# Shaping a nanobody against a DUF1398 protein

The target, a DUF1398 domain-containing protein from Chloroflexota, posed a mixed chemical problem. Its binding site combined a hydrophobic pocket between helices and strands with a rim of acidic side chains, histidines and exposed backbone. A binder had to bury nonpolar surface while compensating the polar groups it took away from water. All structures and binding effects described here were computed, not measured.

Target sequence: MFTLAQMNELHDRLGNAETLQIYLQALNAIGVDTFSSFITDGHSEFLGKDGQKVVSPPAHEILTVATTSNREKFMEHLDRHLQGKTNYLEMSKGLAESGIAKWTFDTNRMMVTYYDKADNEMLAEEVK

Starting nanobody: QWQLVESGGGLVQAGGSLRLSCTASGFTFSRVQAGWYRQTAGNEREWVAAIDSGGGTQYADSVKGRFTISRDNAKNTVYLQMNSLKPEDTAVYYCAAVDGDRPGSFFPYFYWGQGTPVTVSS

Co-folded model of the target and the binder:
């Protein structure tokens, strides 16, 4: 059974862009299958193999997710974030304006998927 | 090492006021978003109010005009002034802080307090 305290500890040690793959491997090792982050308030839901669910606190104030998605704008904001030019809130604001409502990491497949408000897949990428 | 400690909860009659305080230690408080959340028995925690590092505030619709969030970075403290209290405001109130300042991170660091109970009698 995994806890927010365990995830915070792993994030503290492995919470940079260069260790994201190792962080996801560590989450998988403690039984986390997926985690999803919701752009409206920035909370995350961590799901385990036996239906265990842990919910983080909201990470930011309420953001309005655009109902019309803009893939070019989304890719620009995501690219800036992956280059280390934005923090969590800055990325979330840019993605919200671009119509992204959540992203999900799959720790078994080592994939991240971004969704709009209607749960349409906007991008799926391997975590390297 | 880090802590968020709430205080100021208690029993109050409807129409009354309470001021909650939350004092932080063990992390750089001036950089974090801080907020108040509440939880009633059998329900999920709901967001009540948030204050960003620059002092910008937001409120849930159910408390707008009645509750005021503020922060004193010199004292590492966030406050919730609760006025015109209703029985529906009865809950355990939690202070939270979020540090998402790490560039390129997909997972911010979360801090939660232990909660302070508020009971509003009719």
């Amino acid at each position: 059974m995994f806890t927010l305290a365990q995830m915070n500890e792993l994030h503290d040690r492995l919470g940079n862009a260069e260790t994201l793959q190792i962080y996801l491997q560590a989450l998988n090792a403690i039984g986390v299958d997926t985690f999803s982050s919701f752009i409206t308030d920035g909370h995350s839901e961590f799901l385990g193999k036996d239906g265990q669910k842990v919910v983080s606190p909201p990470a930011h104030e309420i953001l309005t997710v655009a109902t019309t998605s803009n893939r070019e704008k989304f890719m620009e904001h995501l690219d800036r974030h992956l280059q280390g030019k934005t923090n969590y809130l800055e990325m979330s604001k840019g993605l919200a304006e671009s119509g992204i409502a959540k992203w999900t990491f799959d720790t078994n497949r080592m994939m991240v998927t971004y969704y709009d408000k209607a749960d349409n897949e906007m991008l799926a990428e391997e975590v390297k | 090492q880090w802590q968020l400690v709430e205080s100021g909860g208690g029993l109050v009659q409807a129409g009354g006021s309470l001021r909650l305080s939350c004092t932080a230690s063990g992390f750089t408080f001036s950089r974090v978003q801080a907020g108040w959340y509440r939880q009633t028995a059998g329900n999920e925690r709901e967001w009540v109010a948030a204050i960003d590092s620059g002092g910008g505030t937001q409120y849930a619709d159910s408390v707008k005009g009645r509750f005021t969030i503020s922060r004193d970075n010199a004292k590492n403290t966030v406050y919730l002034q609760m006025n015109s209290l209703k029985p529906e405001d009865t809950a355990v109130y939690y202070c939270a802080a979020v540090d998402g300042d790490r560039p390129g991170s997909f997972f911010p660091y979360f801090y939660w307090g232990q909660g302070t109970p508020v009971t509003v009698s009719s």

Residues are numbered sequentially along each chain, without an antibody scheme, and substitutions always refer to the nanobody. At the start, its CDR3 loop placed F106 and F107 in the pocket, while CDR1, CDR2 and framework residues met the target loop from P57 to E61. Each mutant was built on, and compared with, the current lead, meaning the best design up to that point.

## CDR3 along the target backbone

The first mutant was S53R+G100T. S53, in CDR2, had no steady contact, while G100, in CDR3, shared a backbone hydrogen bond with target Y88. In predicted binding, the mutant outperformed the starting design, and it became the current lead. T100 kept that bond, added another to the backbone of target L89 and rested against Y88, while R53 only grazed target E61 and L89. Either a closer backbone pairing or a positive charge near E61 could have helped.

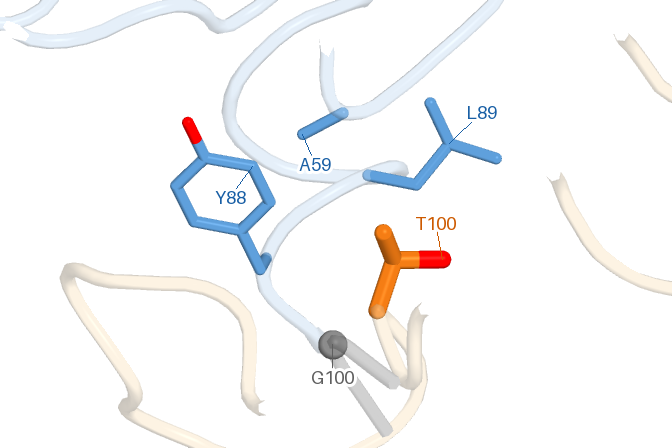
G100T beside target A59, Y88 and L89, with the old side chain gray, the new one orange and target residues blue. Dashes in these pictures mark polar contacts in a single prediction; a bond that most other predictions lack is treated as absent in the text.

G104A added a methyl group to a CDR3 glycine whose backbone bonded to that of target T86. The mutant was expected to bind more weakly than the current lead and was dropped. A104 kept the bond, so the contacts did not explain the loss.

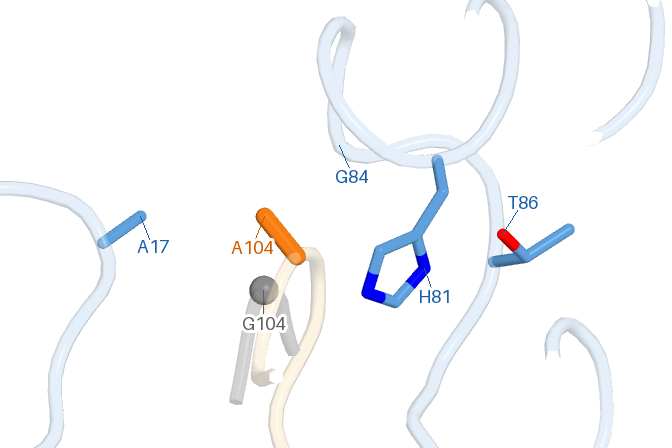
G104A near target A17, H81, G84 and T86.

## The H60 loop and the polar rim

Q33L changed a CDR1 glutamine that lay against target A59 and H60 and hydrogen-bonded to the backbone of P58. It was likely a wash, and Q33 stayed. Leucine retained only the H60 contact, which suggested that the hydrogen bond was worth little or that nonpolar burial made up for it.

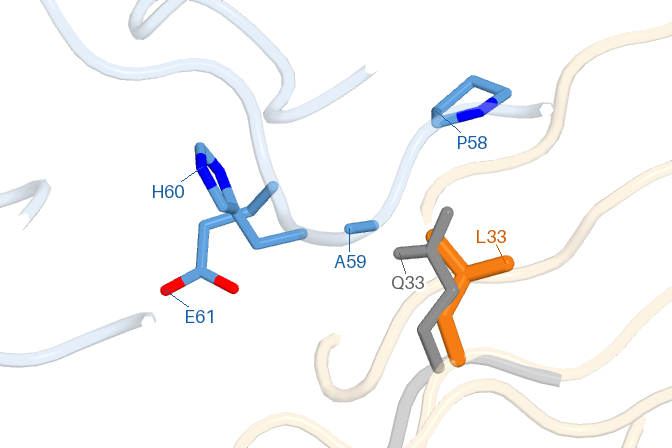
Q33L beside target P58, A59, H60 and E61.

Y109K replaced a CDR3 tyrosine resting on target N8 and D12. Its modelled binding surpassed that of the current lead, and it was carried forward. K109 merely brushed D12, but a positive charge may have suited this acidic spot better than a bulky ring. Contacts also shifted elsewhere, with nanobody Q33 gaining hydrogen bonds to the backbone of target H60 and E61.

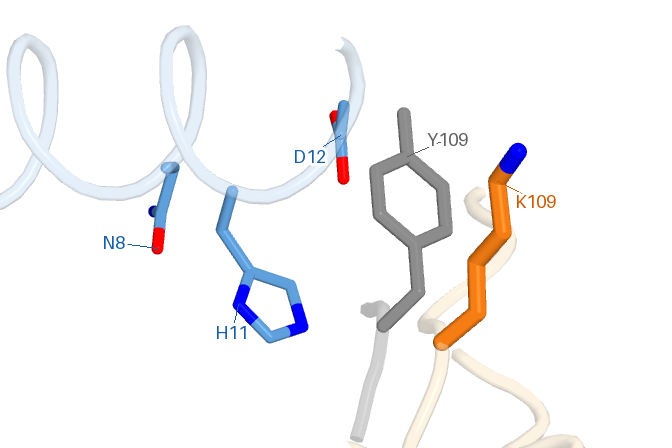
Y109K near target N8, H11 and D12.

Q58F+P103K altered a CDR2 glutamine touching target P58 and a CDR3 proline that skimmed target A17, G84, T86 and N87. The mutant was expected to bind about as tightly as the current lead and was not kept. F58 met target E61 and I62, and K103 lay along G84 and T86. New contacts at these edges apparently brought no net benefit.

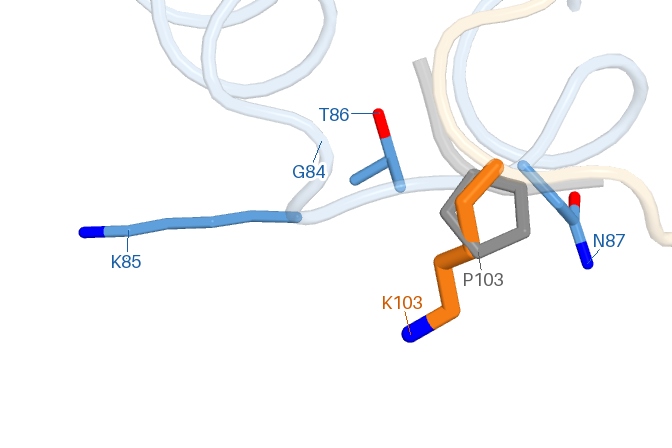
P103K beside target G84, K85, T86 and N87.

D101R+R102S moved an arginine one place along CDR3. D101 had scarcely reached target N87, whereas R102 hydrogen-bonded to target N16 and the backbones of G15 and Y88. The pair was likely a setback and was discarded. S102 kept only the backbone bond to Y88, and R101 remained at the fringe of N87, so the relocated arginine seemed unable to replace the original.

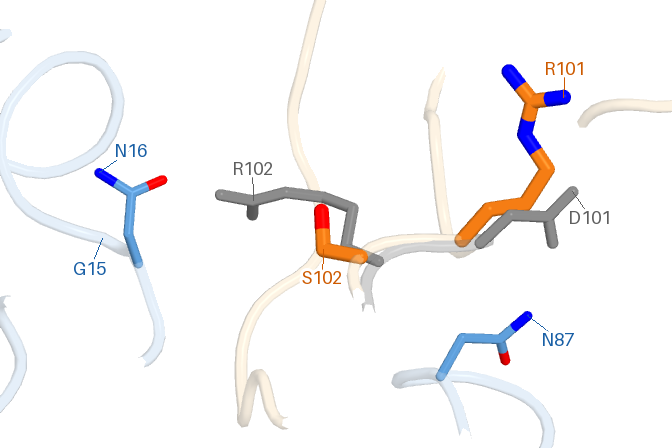
D101R+R102S near target G15, N16 and N87.

In Q33F+K109V, the outgoing glutamine touched target H60 and bonded to the backbone of P58, H60 and E61, while the lysine grazed target D12. The mutant outperformed the current lead in computed binding and took its place. F33 spread across target P58, A59, H60 and E61, V109 settled against H11 and D12, and nanobody R102 gained a salt bridge to D12. Broad ring contact may have outweighed the lost hydrogen bonds, although this mutant alone could not divide the credit.

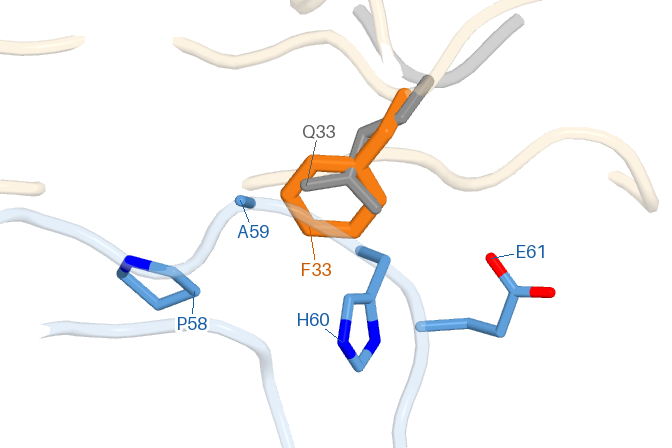
Q33F beside target P58, A59, H60 and E61.

## The pocket and its entrance

S105H+F110D changed two CDR3 residues. S105 hydrogen-bonded to the backbone of target G15 and, through its own backbone, to H81. F110 lay on target P57 and A59, with its backbone bonded to N8. Weaker binding was expected than for the current lead, which stood. The bonds to H81 and N8 survived, but H105 pressed against G15 and N16 without serine's hydrogen bond, and D110 lost the ring's nonpolar contacts. Either loss could have been responsible.

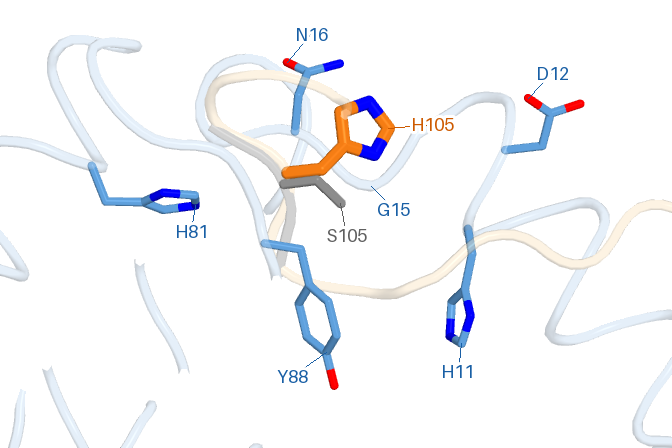
S105H among target H11, D12, G15, N16, H81 and Y88.

P103G+F107P replaced the lightly engaged proline near target T86 and a phenylalanine nestled among target H11, G15, L20, Y23, F35 and F105. This was likely a major setback, and it was rejected. The complex could not be modelled with confidence, leaving no new contacts to interpret. Removing a buried ring was a plausible cause, as was reshaping CDR3 by moving a proline.

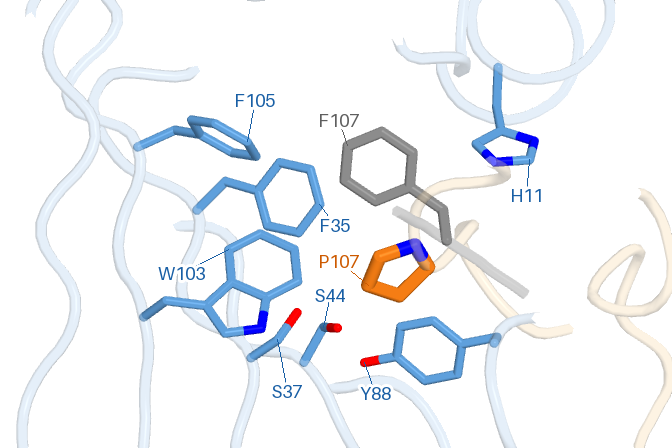
F107P with target H11, F35, Y88, W103 and F105 among the residues drawn.

## Around target Y88 and L89

D52N+T100I changed a CDR2 aspartate lying against target E61 and the threonine that touched target Y88 and paired with the backbone of L89. Predicted binding fell far below that of the current lead, and neither substitution was kept. N52 still met E61, while I100 contacted Y88 and L89 but lost the backbone bond. The larger side chain may have disturbed that pairing, though a cost from D52N could not be excluded.

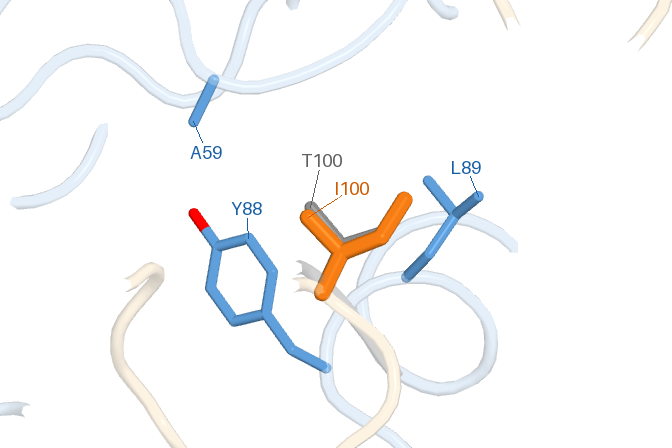
T100I beside target A59, Y88 and L89.

R102T+S105H replaced the arginine that formed a salt bridge with target D12 and a backbone bond with Y88, along with the serine bonded to target G15. The mutant was expected to bind less tightly than the current lead and was set aside. T102 only brushed target N87 and Y88, and H105 touched D12, G15 and N16 without the G15 bond. Lost polar interactions were a reasonable explanation, but histidine was never tested alone.

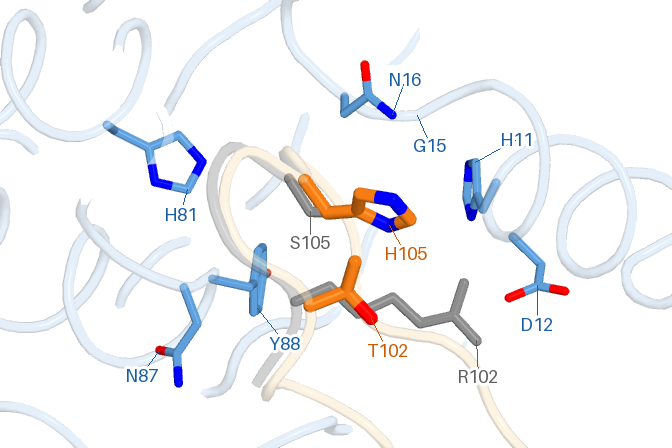
R102T+S105H near target D12, G15, N16, H81, N87 and Y88.

T100V exchanged a hydroxyl for a methyl group in the residue contacting target Y88 and L89. It was likely a step backward, so threonine remained. Valine touched both residues and preserved the backbone bond to L89. Because the two side chains are nearly the same shape, the hydroxyl appeared to matter, perhaps through solvation or loop conformation, though no target contact showed how.

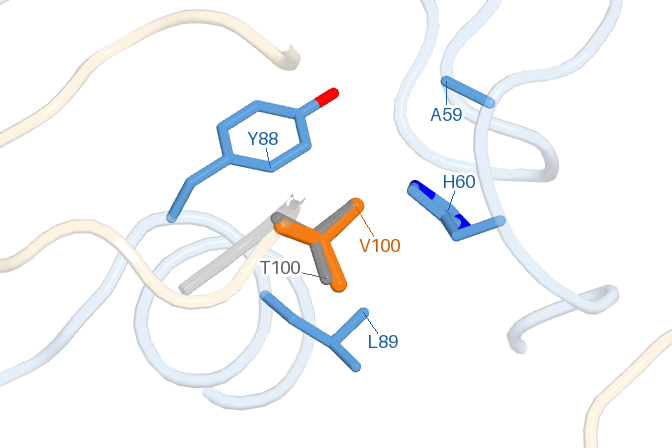
T100V near target A59, H60, Y88 and L89.

## The CDR1 contact and the CDR3 tip

F33K+V109Y replaced the ring spanning target P58 to E61 and the valine against target H11 and D12. In modelled binding it greatly underperformed the current lead, and it was dropped. K33 reached only H60, with no salt bridge to nearby E61. Y109 still met H11 and D12, but nanobody R102 lay less closely against D12. Both substitutions may have contributed, since tyrosine had already fared worse than lysine at 109.

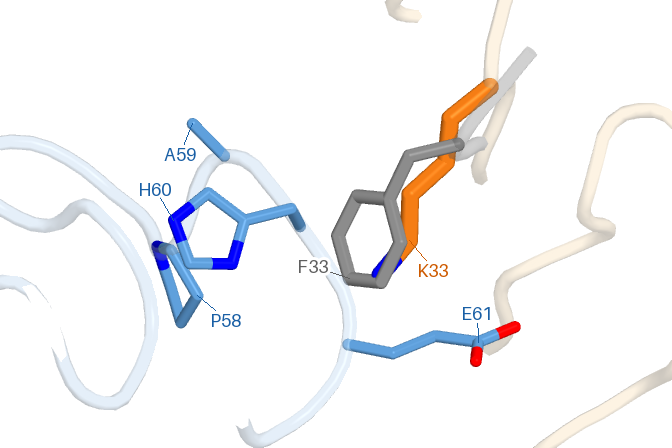
F33K beside target P58, A59, H60 and E61.

G104Q put a long polar side chain on the glycine, which by then shared backbone bonds with target A17 and T86. Binding was expected to match that of the current lead, and glycine was retained. Q104 kept those bonds, touched target A17, L82 and G84, and hydrogen-bonded to the backbone of L82. The position evidently had room for a side chain, and these additions may have repaid a cost that alanine could not.

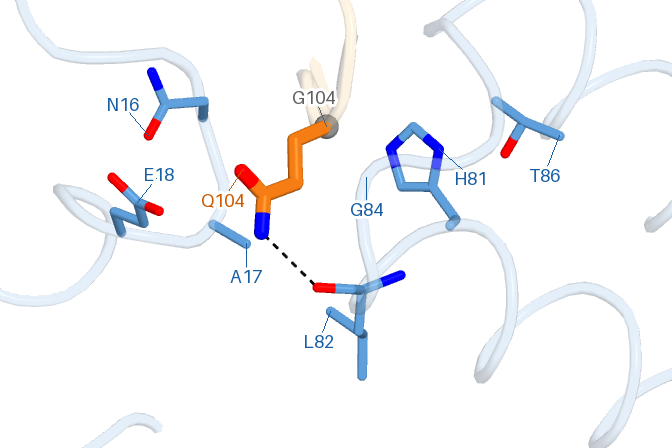
G104Q among target A17, H81, L82, G84 and T86.

F33Q restored the original glutamine in place of the ring covering target P58 to E61. The reversion was likely a setback and was not adopted. Q33 contacted A59 and H60 and bonded to the backbone of E61. This single substitution isolated the value of phenylalanine, which probably came from its wider coverage of the loop.

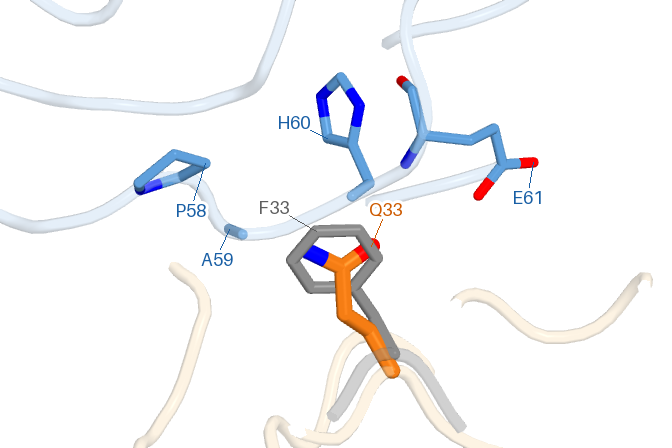
F33Q beside target P58, A59, H60 and E61.

F106L+V109T changed the valine on target H11 and D12 and a phenylalanine enclosed by target A17, L20, H81, L82, M91, W103 and F105, with its backbone bonded to G15. Computed binding trailed the current lead by a wide margin, and the mutant was discarded. L106 lay against only L82 and F105, with a backbone bond to W103, and T109 met only H11. The nanobody shifted and lost its backbone bonds to target Y88 and L89. An underfilled pocket was a plausible cause, although F106L was not tested separately.

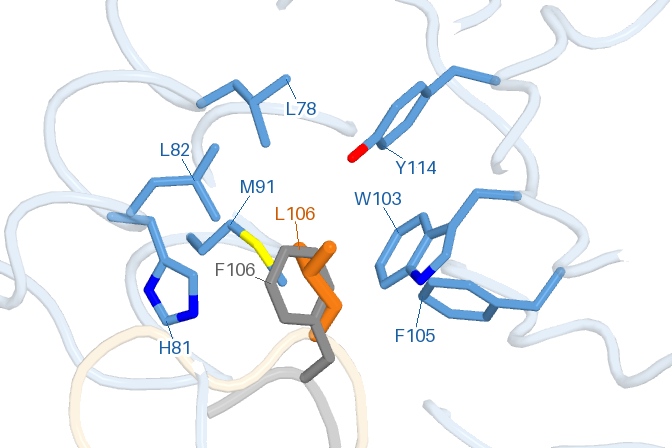
F106L among target L78, H81, L82, M91, W103, F105 and Y114.

F33N+P103L replaced the ring on target P58 to E61 and the proline loosely adjoining target N16, G84, T86 and N87. The mutant was expected to bind far more weakly than the current lead and was rejected. N33 touched A59 and H60 and bonded to the backbone of A59, while L103 leaned on T86 and N87. Reduced loop coverage fitted the other results at 33, and losing proline's rigidity may have added to the cost.

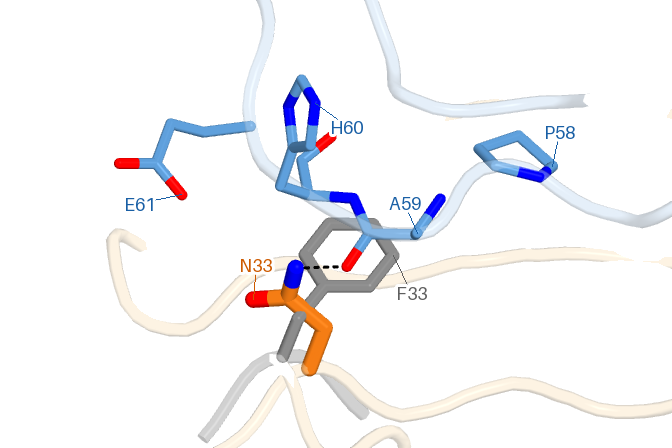
F33N beside target P58, A59, H60 and E61.

## The whole interface

The best design overall was Q33F+S53R+G100T+Y109V. It was predicted to bind far better than the starting nanobody, and its interface was modelled with confidence.

Final sequence: QWQLVESGGGLVQAGGSLRLSCTASGFTFSRVFAGWYRQTAGNEREWVAAIDRGGGTQYADSVKGRFTISRDNAKNTVYLQMNSLKPEDTAVYYCAAVDTDRPGSFFPVFYWGQGTPVTVSS

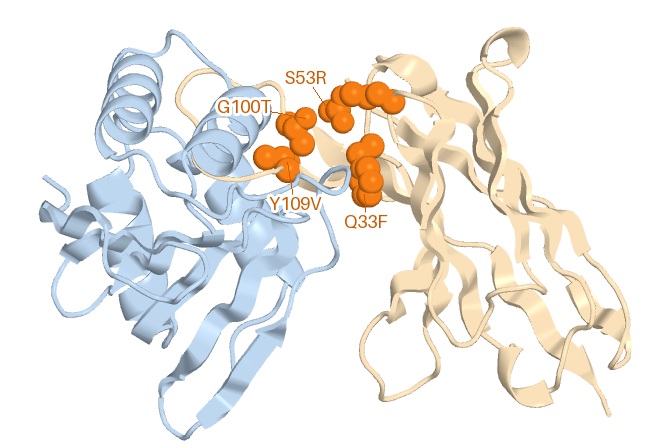
The final complex, with the target pale blue, the nanobody pale orange and the side chains that differ from the start as orange spheres.

The predictions favored a binder with aromatic rings at 106 and 107 to fill the target's pocket, and phenylalanine at 33 to cover the loop around target H60, with nanobody F110 resting on the same loop. Around these, they favored threonine at 100 beside target Y88 and L89, arginine at 102 within reach of target D12, and serine at 105 by the backbone of target G15. Nanobody R53 formed a salt bridge with target E61 in the final model. At 109, lysine was preferred to tyrosine, and the best design carried valine. Single substitutions supported the preferences for F33, T100 and lysine over tyrosine, while the rest relied on paired changes and modelled contacts.

The predictions disfavored mutants that gave up the aromatic rings, put a purely nonpolar branched residue at 100 or alanine at 104, or removed the polar side chains at 102 and 105. Extra contacts from nanobody positions 58, 103 and 104 brought no predicted gain. What the models favored was a filled pocket and a covered loop, with the surrounding hydrogen bonds of CDR3 left intact.